Biochemist: The target is a polymerase nucleotidyl transferase domain-containing protein from Burkholderiaceae.

Target sequence: MRPSEALARHRVEVLRILDAAGVQSVRVFGSVARGEDTEESDLDLWIDAPPGFTLLDLGRLIADLKELLGVPVDIGTGFRTQRIADDVARDAKPLRVWLASMADGEGNAT

Starting nanobody, numbered sequentially along the chain: DVQLVESGGGLVQPGGSLRLSCAASESISHIFLLAWYRQGPGEQRELVAVIDIFGETDYADSVKGRFTISRDNAKNMVYLLMSNLRPEDTAVYYCNRIGREPWGQGTQVTVSS

Modelled complex:
Amino acid sequence: MRPSEALARHRVEVLRILDAAGVQSVRVFGSVARGEDTEESDLDLWIDAPPGFTLLDLGRLIADLKELLGVPVDIGTGFRTQRIADDVARDAKPLRVWLASMADGEGNAT
Amino acid sequence: DVQLVESGGGLVQPGGSLRLSCAASESISHIFLLAWYRQGPGEQRELVAVIDIFGETDYADSVKGRFTISRDNAKNMVYLLMSNLRPEDTAVYYCNRIGREPWGQGTQVTVSS
């Protein structure tokens, strides 16, 4: 199953997990955001970590989402280097916007 | 895919120390999160230590102050230095990228009096 299909199928539970972790700003980027994902692709997410959010919390969030979705999940946070920030800015879309576009029917590449 | 092979486990007395090693088949310099996990008999695998691409680390409360994770990108190695070991630290230890499969065979650490 492609990460985009898994994400759309489990949208309610994904949002619950993110809300329970205290993460409000979540963006999808990479092949999913570009409409180019395959069954070999990862789900790439970027978050603004809430105050007190630890690397352990990040690891738990990754594990929970991987278990739910059955696909590899990568989650980045922070802007320690400009290169990482530029990559995210290039193709990242807010998760809720991306999910809404999937709920309205067939997903098109943007 | 990056293969990660754990080693350095063994039998140790309580209060002892061990250093676990994790050798990567490819460069790890681009890997954002690397971690050590452990799984005791009949237990679920748990995350014990994590290190990010910037060298920041974090630890489970049960090992904080006793375990130190490190990465050597030049040698493609991840390490776990364990000190003041306790019987409850007995487990198979795994090294992996966060959120990734497959798992290696792990390395057994046994702490017994």

Structural biologist: All the structures and outcomes here are computed predictions, and none has been measured experimentally.

Biochemist: The first round changes glycine 99 to serine, in the nanobody's CDR3. What happens?

Structural biologist: The mutation is predicted to be helpful. Gly99 only grazes the target's Ile62, Lys66, Pro72 and Val73, whereas serine rests against its helical Ala63. The binder's Phe32 also gains contact with target Leu58. A small side chain may fill spare room and steady the loop. Ser99 joins the baseline, the best design so far.

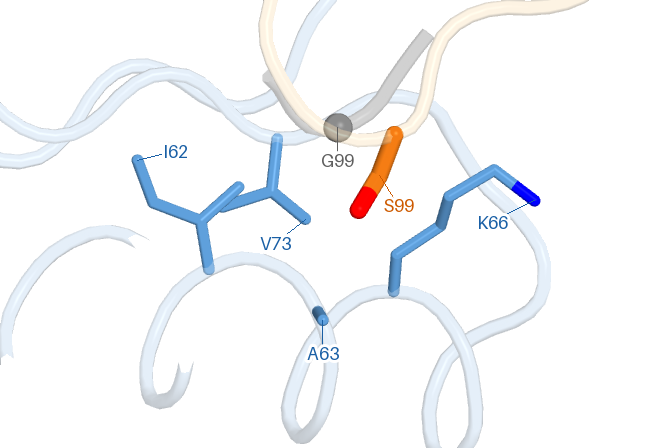
Glycine 99 to serine near Ile62, Ala63, Lys66 and Val73, with the old side chain gray, the new one orange and target residues blue. Here and below, any dashes link polar atoms that lie close in one sampled model; a bond that most other predictions lack is treated as absent in the text.

Biochemist: What about its neighbor, arginine 100 to serine?

Structural biologist: That is expected to give a weaker binder. Arg100 forms salt bridges with the target's Asp42 and Asp74 and lies against Pro72. The serine variant has no reliable modelled pose, but the side chain is plausibly too short to reach that acidic patch. Arginine stays.

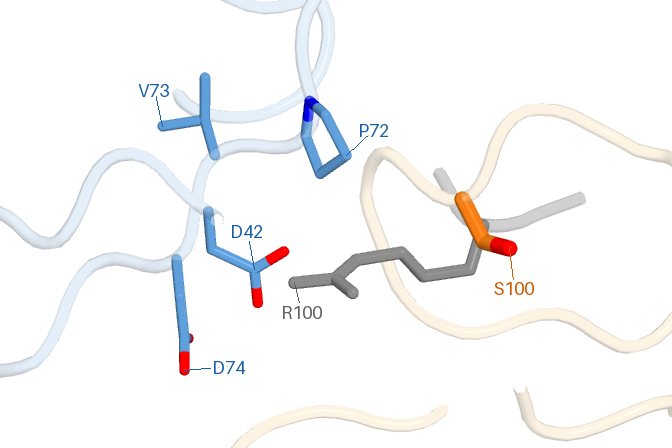
Arginine 100 to serine, with target Asp42, Pro72 and Asp74.

Biochemist: In CDR2, how does phenylalanine 54 to tyrosine fare?

Structural biologist: A stronger binder is expected. Phe54 leans on the target's Arg83, while tyrosine sits against Arg80 and Ile84 and hydrogen bonds to the backbone of Thr77 and Gly78. The added hydroxyl seems to anchor the ring to that target loop. Tyr54 is carried forward.

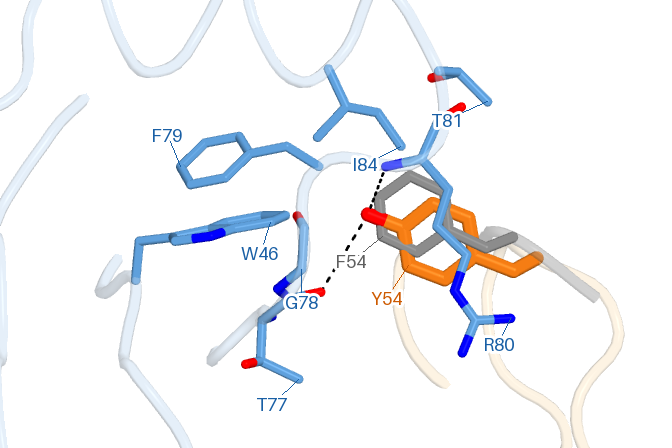
Phenylalanine 54 to tyrosine, with target Thr77, Gly78, Arg80 and Ile84.

Biochemist: And isoleucine 98 to tyrosine, in CDR3?

Structural biologist: It is predicted to be very harmful. Ile98 nestles against Gly59 and Ile62 on a target helix, and with tyrosine the complex cannot be placed with confidence. Glycine lets a partner come close to the helix backbone, and a large ring may not fit that snug spot. The baseline keeps isoleucine.

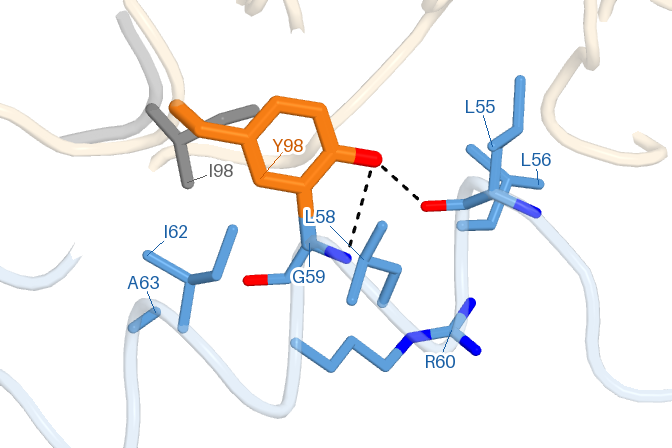
Isoleucine 98 to tyrosine, with target Gly59, Ile62 and Ala63.

Biochemist: What comes of tyrosine 59 to phenylalanine, in CDR2?

Structural biologist: This one is predicted to be harmless, with no real gain. Either ring just brushes the target's Leu56, although the binder's Val50 picks up contact with that leucine. The hydroxyl appears to matter little at the rim of the interface. Tyr59 remains.

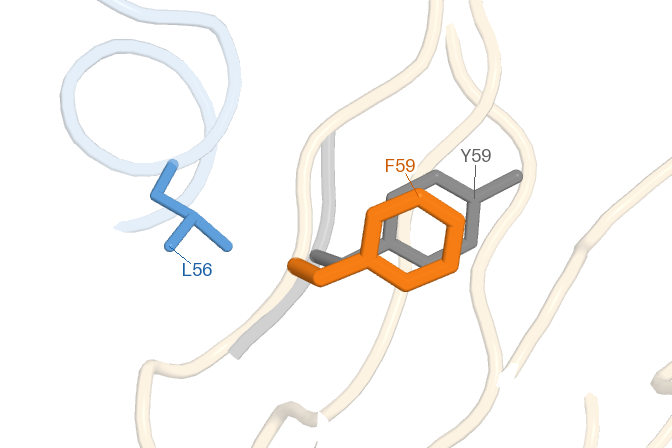
Tyrosine 59 to phenylalanine, beside target Leu56.

Biochemist: Suppose we take arginine 100 to threonine.

Structural biologist: Then we expect a much weaker binder. The salt bridges to target Asp42 and Asp74 disappear, along with the Pro72 contact, and threonine merely skims the target's Lys66. Like serine, it probably lacks the reach for this patch, so it is dropped.

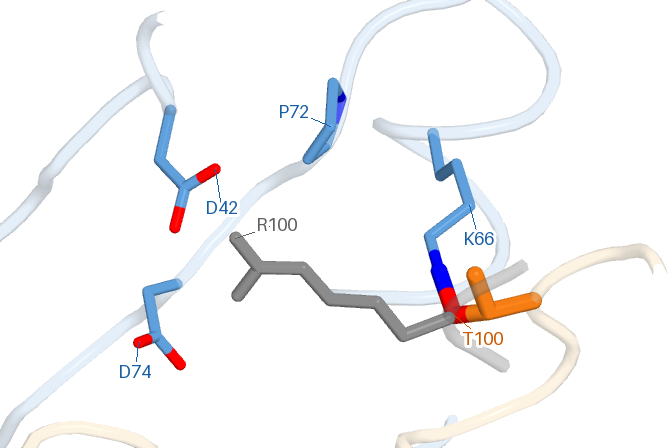
Arginine 100 to threonine, with target Asp42, Lys66, Pro72 and Asp74.

Biochemist: Further along CDR3, what does glutamate 101 to glutamine do?

Structural biologist: The prediction is that it is severely harmful, and it is not kept. Glu101 hardly meets the target's Lys66 in this baseline, and the glutamine variant gives no trustworthy pose, so the contacts don't explain such a loss. The starting model does have a salt bridge between Glu101 and Lys66, which suggests that the negative charge matters.

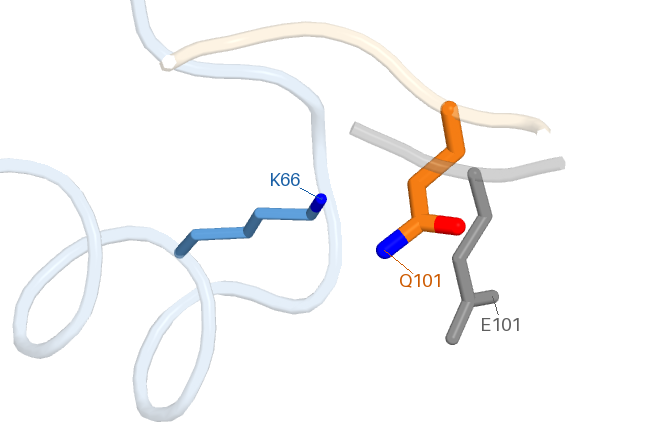
Glutamate 101 to glutamine, beside target Lys66.

Biochemist: How about arginine 100 to histidine?

Structural biologist: Histidine is predicted to be helpful. It gives up arginine's salt bridges, but hydrogen bonds to the target's Asp42 and lies against both Asp42 and Pro72. Meanwhile, the binder's Ser99 gains contact with target Lys66 and a hydrogen bond to the Val73 backbone, and binder Val50 meets target Leu56.

A full positive charge therefore seems unnecessary at this position. My inference is that the compact ring reaches the patch, unlike serine or threonine, while letting the loop settle better than arginine does. His100 enters the baseline.

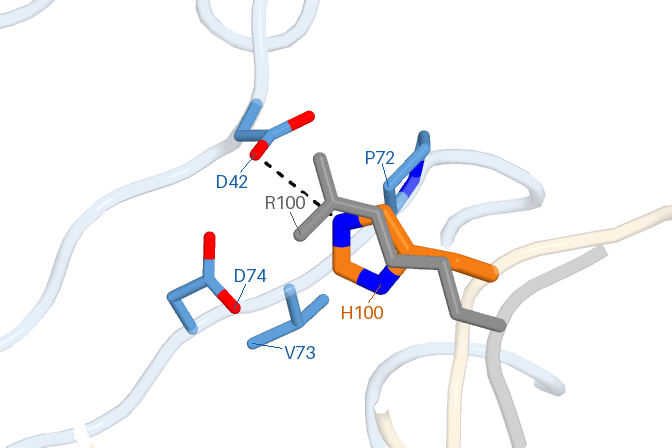
Arginine 100 to histidine, with target Asp42, Pro72, Val73 and Asp74.

Biochemist: What is the outcome for isoleucine 98 to leucine?

Structural biologist: The design is expected to be a far weaker binder. Ile98 now fits against the target's Gly59, Ile62 and Ala63, while leucine yields no dependable pose. The two are equally large and similarly hydrophobic, but isoleucine branches closer to the backbone, so shape is the likely issue. Ile98 is retained.

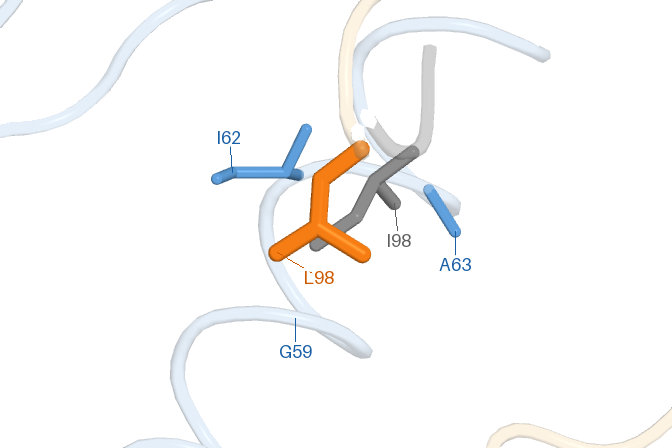
Isoleucine 98 to leucine, with target Gly59, Ile62 and Ala63.

Biochemist: And if we change serine 99 to arginine?

Structural biologist: That is predicted to be highly harmful. Arginine keeps the backbone hydrogen bond to target Lys66 and touches Ala63, but loses serine's snug contact with Lys66 and its bond to the Val73 backbone. The binder's His100 also loses its hydrogen bond to target Asp42, and binder Asp58 its bond to the target's Leu56 backbone. A long, positive side chain beside a lysine may unsettle the whole fit. Serine stays.

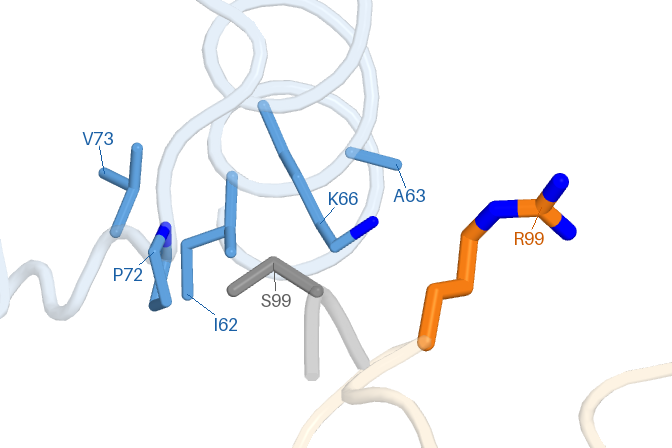
Serine 99 to arginine, with target Ala63, Lys66 and Val73.

Biochemist: Back in CDR2, what about tyrosine 54 to isoleucine?

Structural biologist: A much weaker binder is expected. Isoleucine still touches the target's Arg80, but loses tyrosine's contact with Ile84 and its hydrogen bond to the Gly78 backbone. The binder's Phe32 picks up Ile84, while its Val50 leaves target Leu56. Hydrophobic character alone appears insufficient here, and the mutation is set aside.

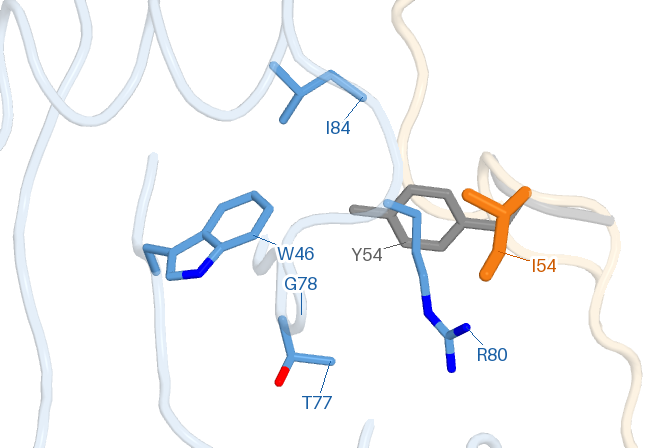
Tyrosine 54 to isoleucine, with target Gly78, Arg80 and Ile84.

Biochemist: How does tyrosine 54 to tryptophan compare with the baseline?

Structural biologist: It too is predicted to be very harmful. Tryptophan lies against the target's Thr77, Gly78 and Arg83 instead of Arg80 and Ile84, and makes no hydrogen bond to Gly78. Binder Val50 again parts from target Leu56. The larger ring presumably cannot sit as tyrosine does, so Tyr54 remains.

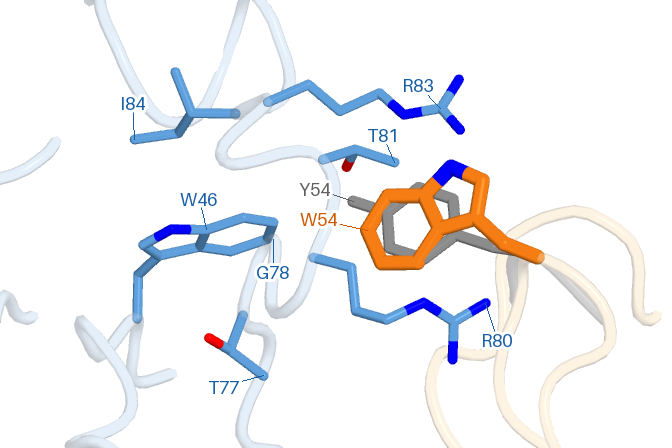
Tyrosine 54 to tryptophan, with target Thr77, Gly78, Arg80, Arg83 and Ile84.

Biochemist: In the same loop, what follows from aspartate 52 to glutamate?

Structural biologist: We expect a far weaker binder. Both residues touch the target's Leu55, and the losses appear nearby. The binder's Tyr54 loses its hydrogen bond to target Gly78 and its contact with Ile84, and binder Val50 comes away from Leu56. Since the charge is unchanged, the extra methylene probably disturbs the shape of CDR2. Asp52 is kept.

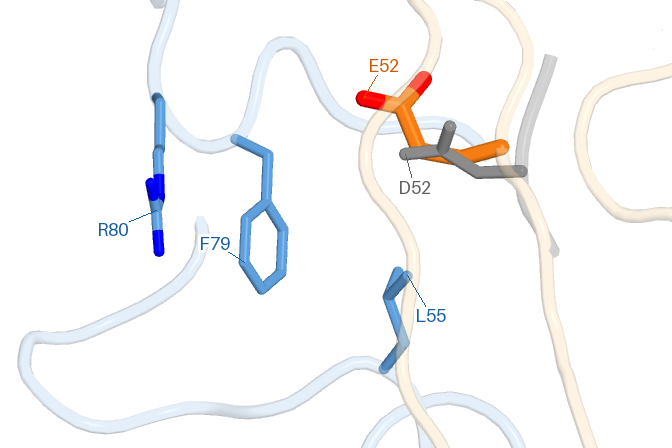
Aspartate 52 to glutamate, with target Leu55, Phe79 and Arg80.

Biochemist: What about tyrosine 54 to aspartate?

Structural biologist: Aspartate is predicted to be harmful, though less so than isoleucine or tryptophan. It touches the target's Arg80 and forms a salt bridge with it, but gives up the Gly78 hydrogen bond and the Ile84 contact. As with isoleucine, binder Phe32 gains Ile84 and binder Val50 loses Leu56. The charge pair may compensate in part for the missing ring and hydroxyl, but the baseline keeps tyrosine.

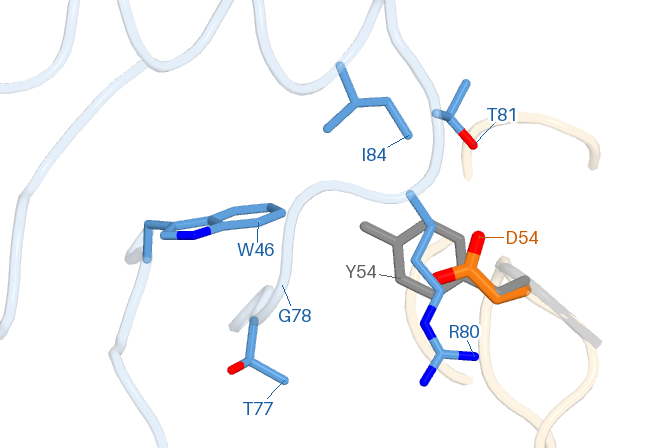
Tyrosine 54 to aspartate, with target Gly78, Arg80 and Ile84.

Biochemist: Turning to CDR1, what does phenylalanine 32 to valine do?

Structural biologist: The result is expected to be a much weaker binder. Phe32 spans the target's Trp46, Leu58, Ile75, Gly76 and Thr77, a largely hydrophobic surface where strands meet a helix. With valine, no convincing pose emerges. It is likely too small to cover that surface, and is not adopted.

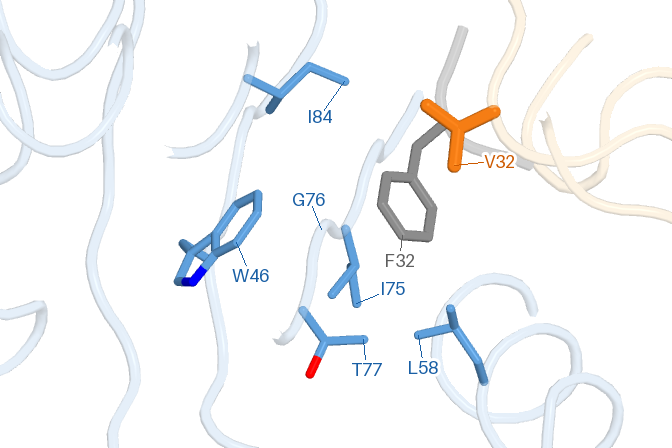
Phenylalanine 32 to valine, with target Trp46, Leu58, Ile75, Gly76 and Thr77.

Biochemist: And phenylalanine 32 to glutamate?

Structural biologist: That is also predicted to be severely harmful, and again the model cannot settle on a pose. Glutamate would replace the ring with a charge beside the target's Trp46, Leu58 and Ile75, where shedding water is probably costly. Both substitutions point to a need for a broad, nonpolar side chain. Phe32 stays.

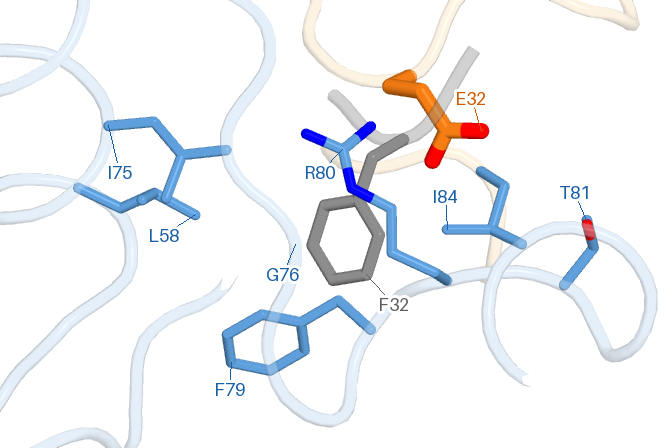
Phenylalanine 32 to glutamate, with target Leu58, Ile75 and Gly76.

Biochemist: What happens with valine 50 to threonine, in CDR2?

Structural biologist: The mutation is predicted to be harmless, leaving the design about level with the baseline. Val50 rests against the target's Leu55 and Leu56, which the similarly shaped but more polar threonine only grazes. The binder's Leu33 gains contact with Leu55, perhaps making up the difference. With no clear gain, valine remains.

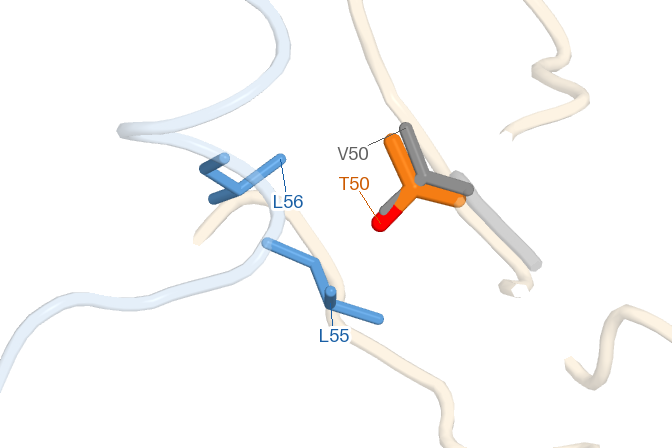
Valine 50 to threonine, with target Leu55 and Leu56.

Biochemist: How does isoleucine 98 to methionine turn out?

Structural biologist: Here a far weaker binder is expected. Methionine keeps contact with the target's Gly59 but loses Ile62 and Ala63, and binder Val50 slips off target Leu56. Taken with tyrosine and leucine, this flexible, unbranched chain suggests that the helix favors isoleucine's particular shape. The baseline is unchanged.

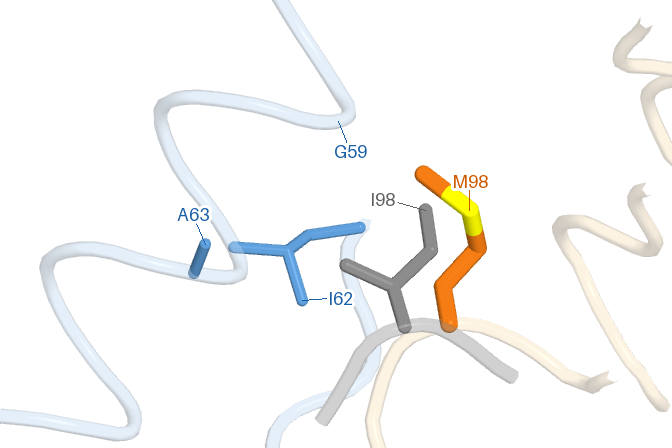
Isoleucine 98 to methionine, with target Gly59, Ile62 and Ala63.

Biochemist: And leucine 33 to phenylalanine, in CDR1?

Structural biologist: It is predicted to be very harmful. Leu33 sits against the target's Leu58, and the phenylalanine variant has no credible pose. The binder's Phe32 already touches that same leucine, so another ring may crowd the site. Leucine is retained.

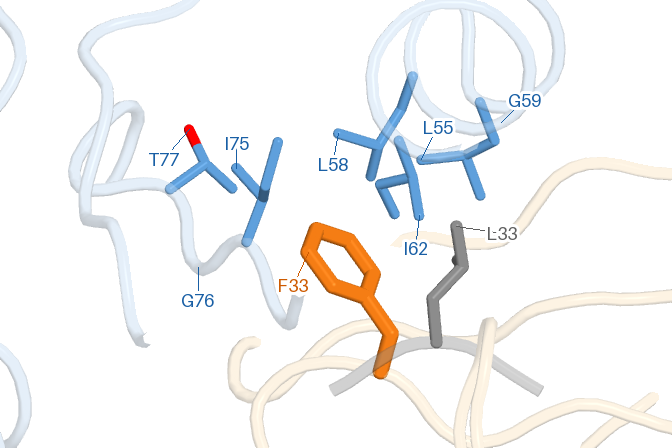
Leucine 33 to phenylalanine, with target Leu55, Leu58 and Ile62.

Biochemist: Which design comes out best overall?

Structural biologist: The one combining glycine 99 to serine, phenylalanine 54 to tyrosine and arginine 100 to histidine. It is expected to be a much stronger binder than the starting nanobody, although confidence in its modelled interface is only moderate.

Final sequence: DVQLVESGGGLVQPGGSLRLSCAASESISHIFLLAWYRQGPGEQRELVAVIDIYGETDYADSVKGRFTISRDNAKNMVYLLMSNLRPEDTAVYYCNRISHEPWGQGTQVTVSS

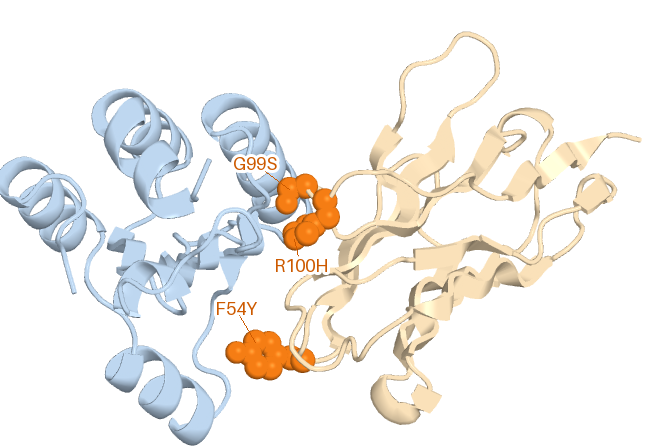
The whole final complex, with the target pale blue, the binder pale orange and the side chains that differ from the start as orange spheres.

Biochemist: So what does this target want from a binder?

Structural biologist: The predictions favor a closely fitted hydrophobic center. That means the binder's aromatic Phe32 over the target's Trp46, Leu58 and Ile75, Leu33 beside Leu58, and the branched Ile98 against the helix at Gly59, Ile62 and Ala63. The target's Leu55 and Leu56 are covered by binder Val50, with help from Leu47 and the short Asp52. Binder Asp58 hydrogen bonds to their backbone, though neither it nor Leu47 is varied in these rounds.

Around that center, they favor well-placed polar groups. Tyr54 offers a ring to the target's Arg80 and Ile84 and a hydrogen bond to the Gly78 backbone. The small Ser99 bonds to the target's Val73 backbone, His100 to its Asp42, and the acidic Glu101 pairs with its Lys66. In the final model, the binder's Arg97, also never varied, makes the salt bridges to target Asp42 and Asp74.

Binder positions 50 and 59 tolerate the conservative mutations tried. The predictions argue against shrinking or charging position 32, enlarging 33 or 52, replacing Tyr54 or Ile98, putting arginine at 99, using a short side chain at 100, or neutralizing 101. Even a close chemical relative can be costly when its shape or charge differs.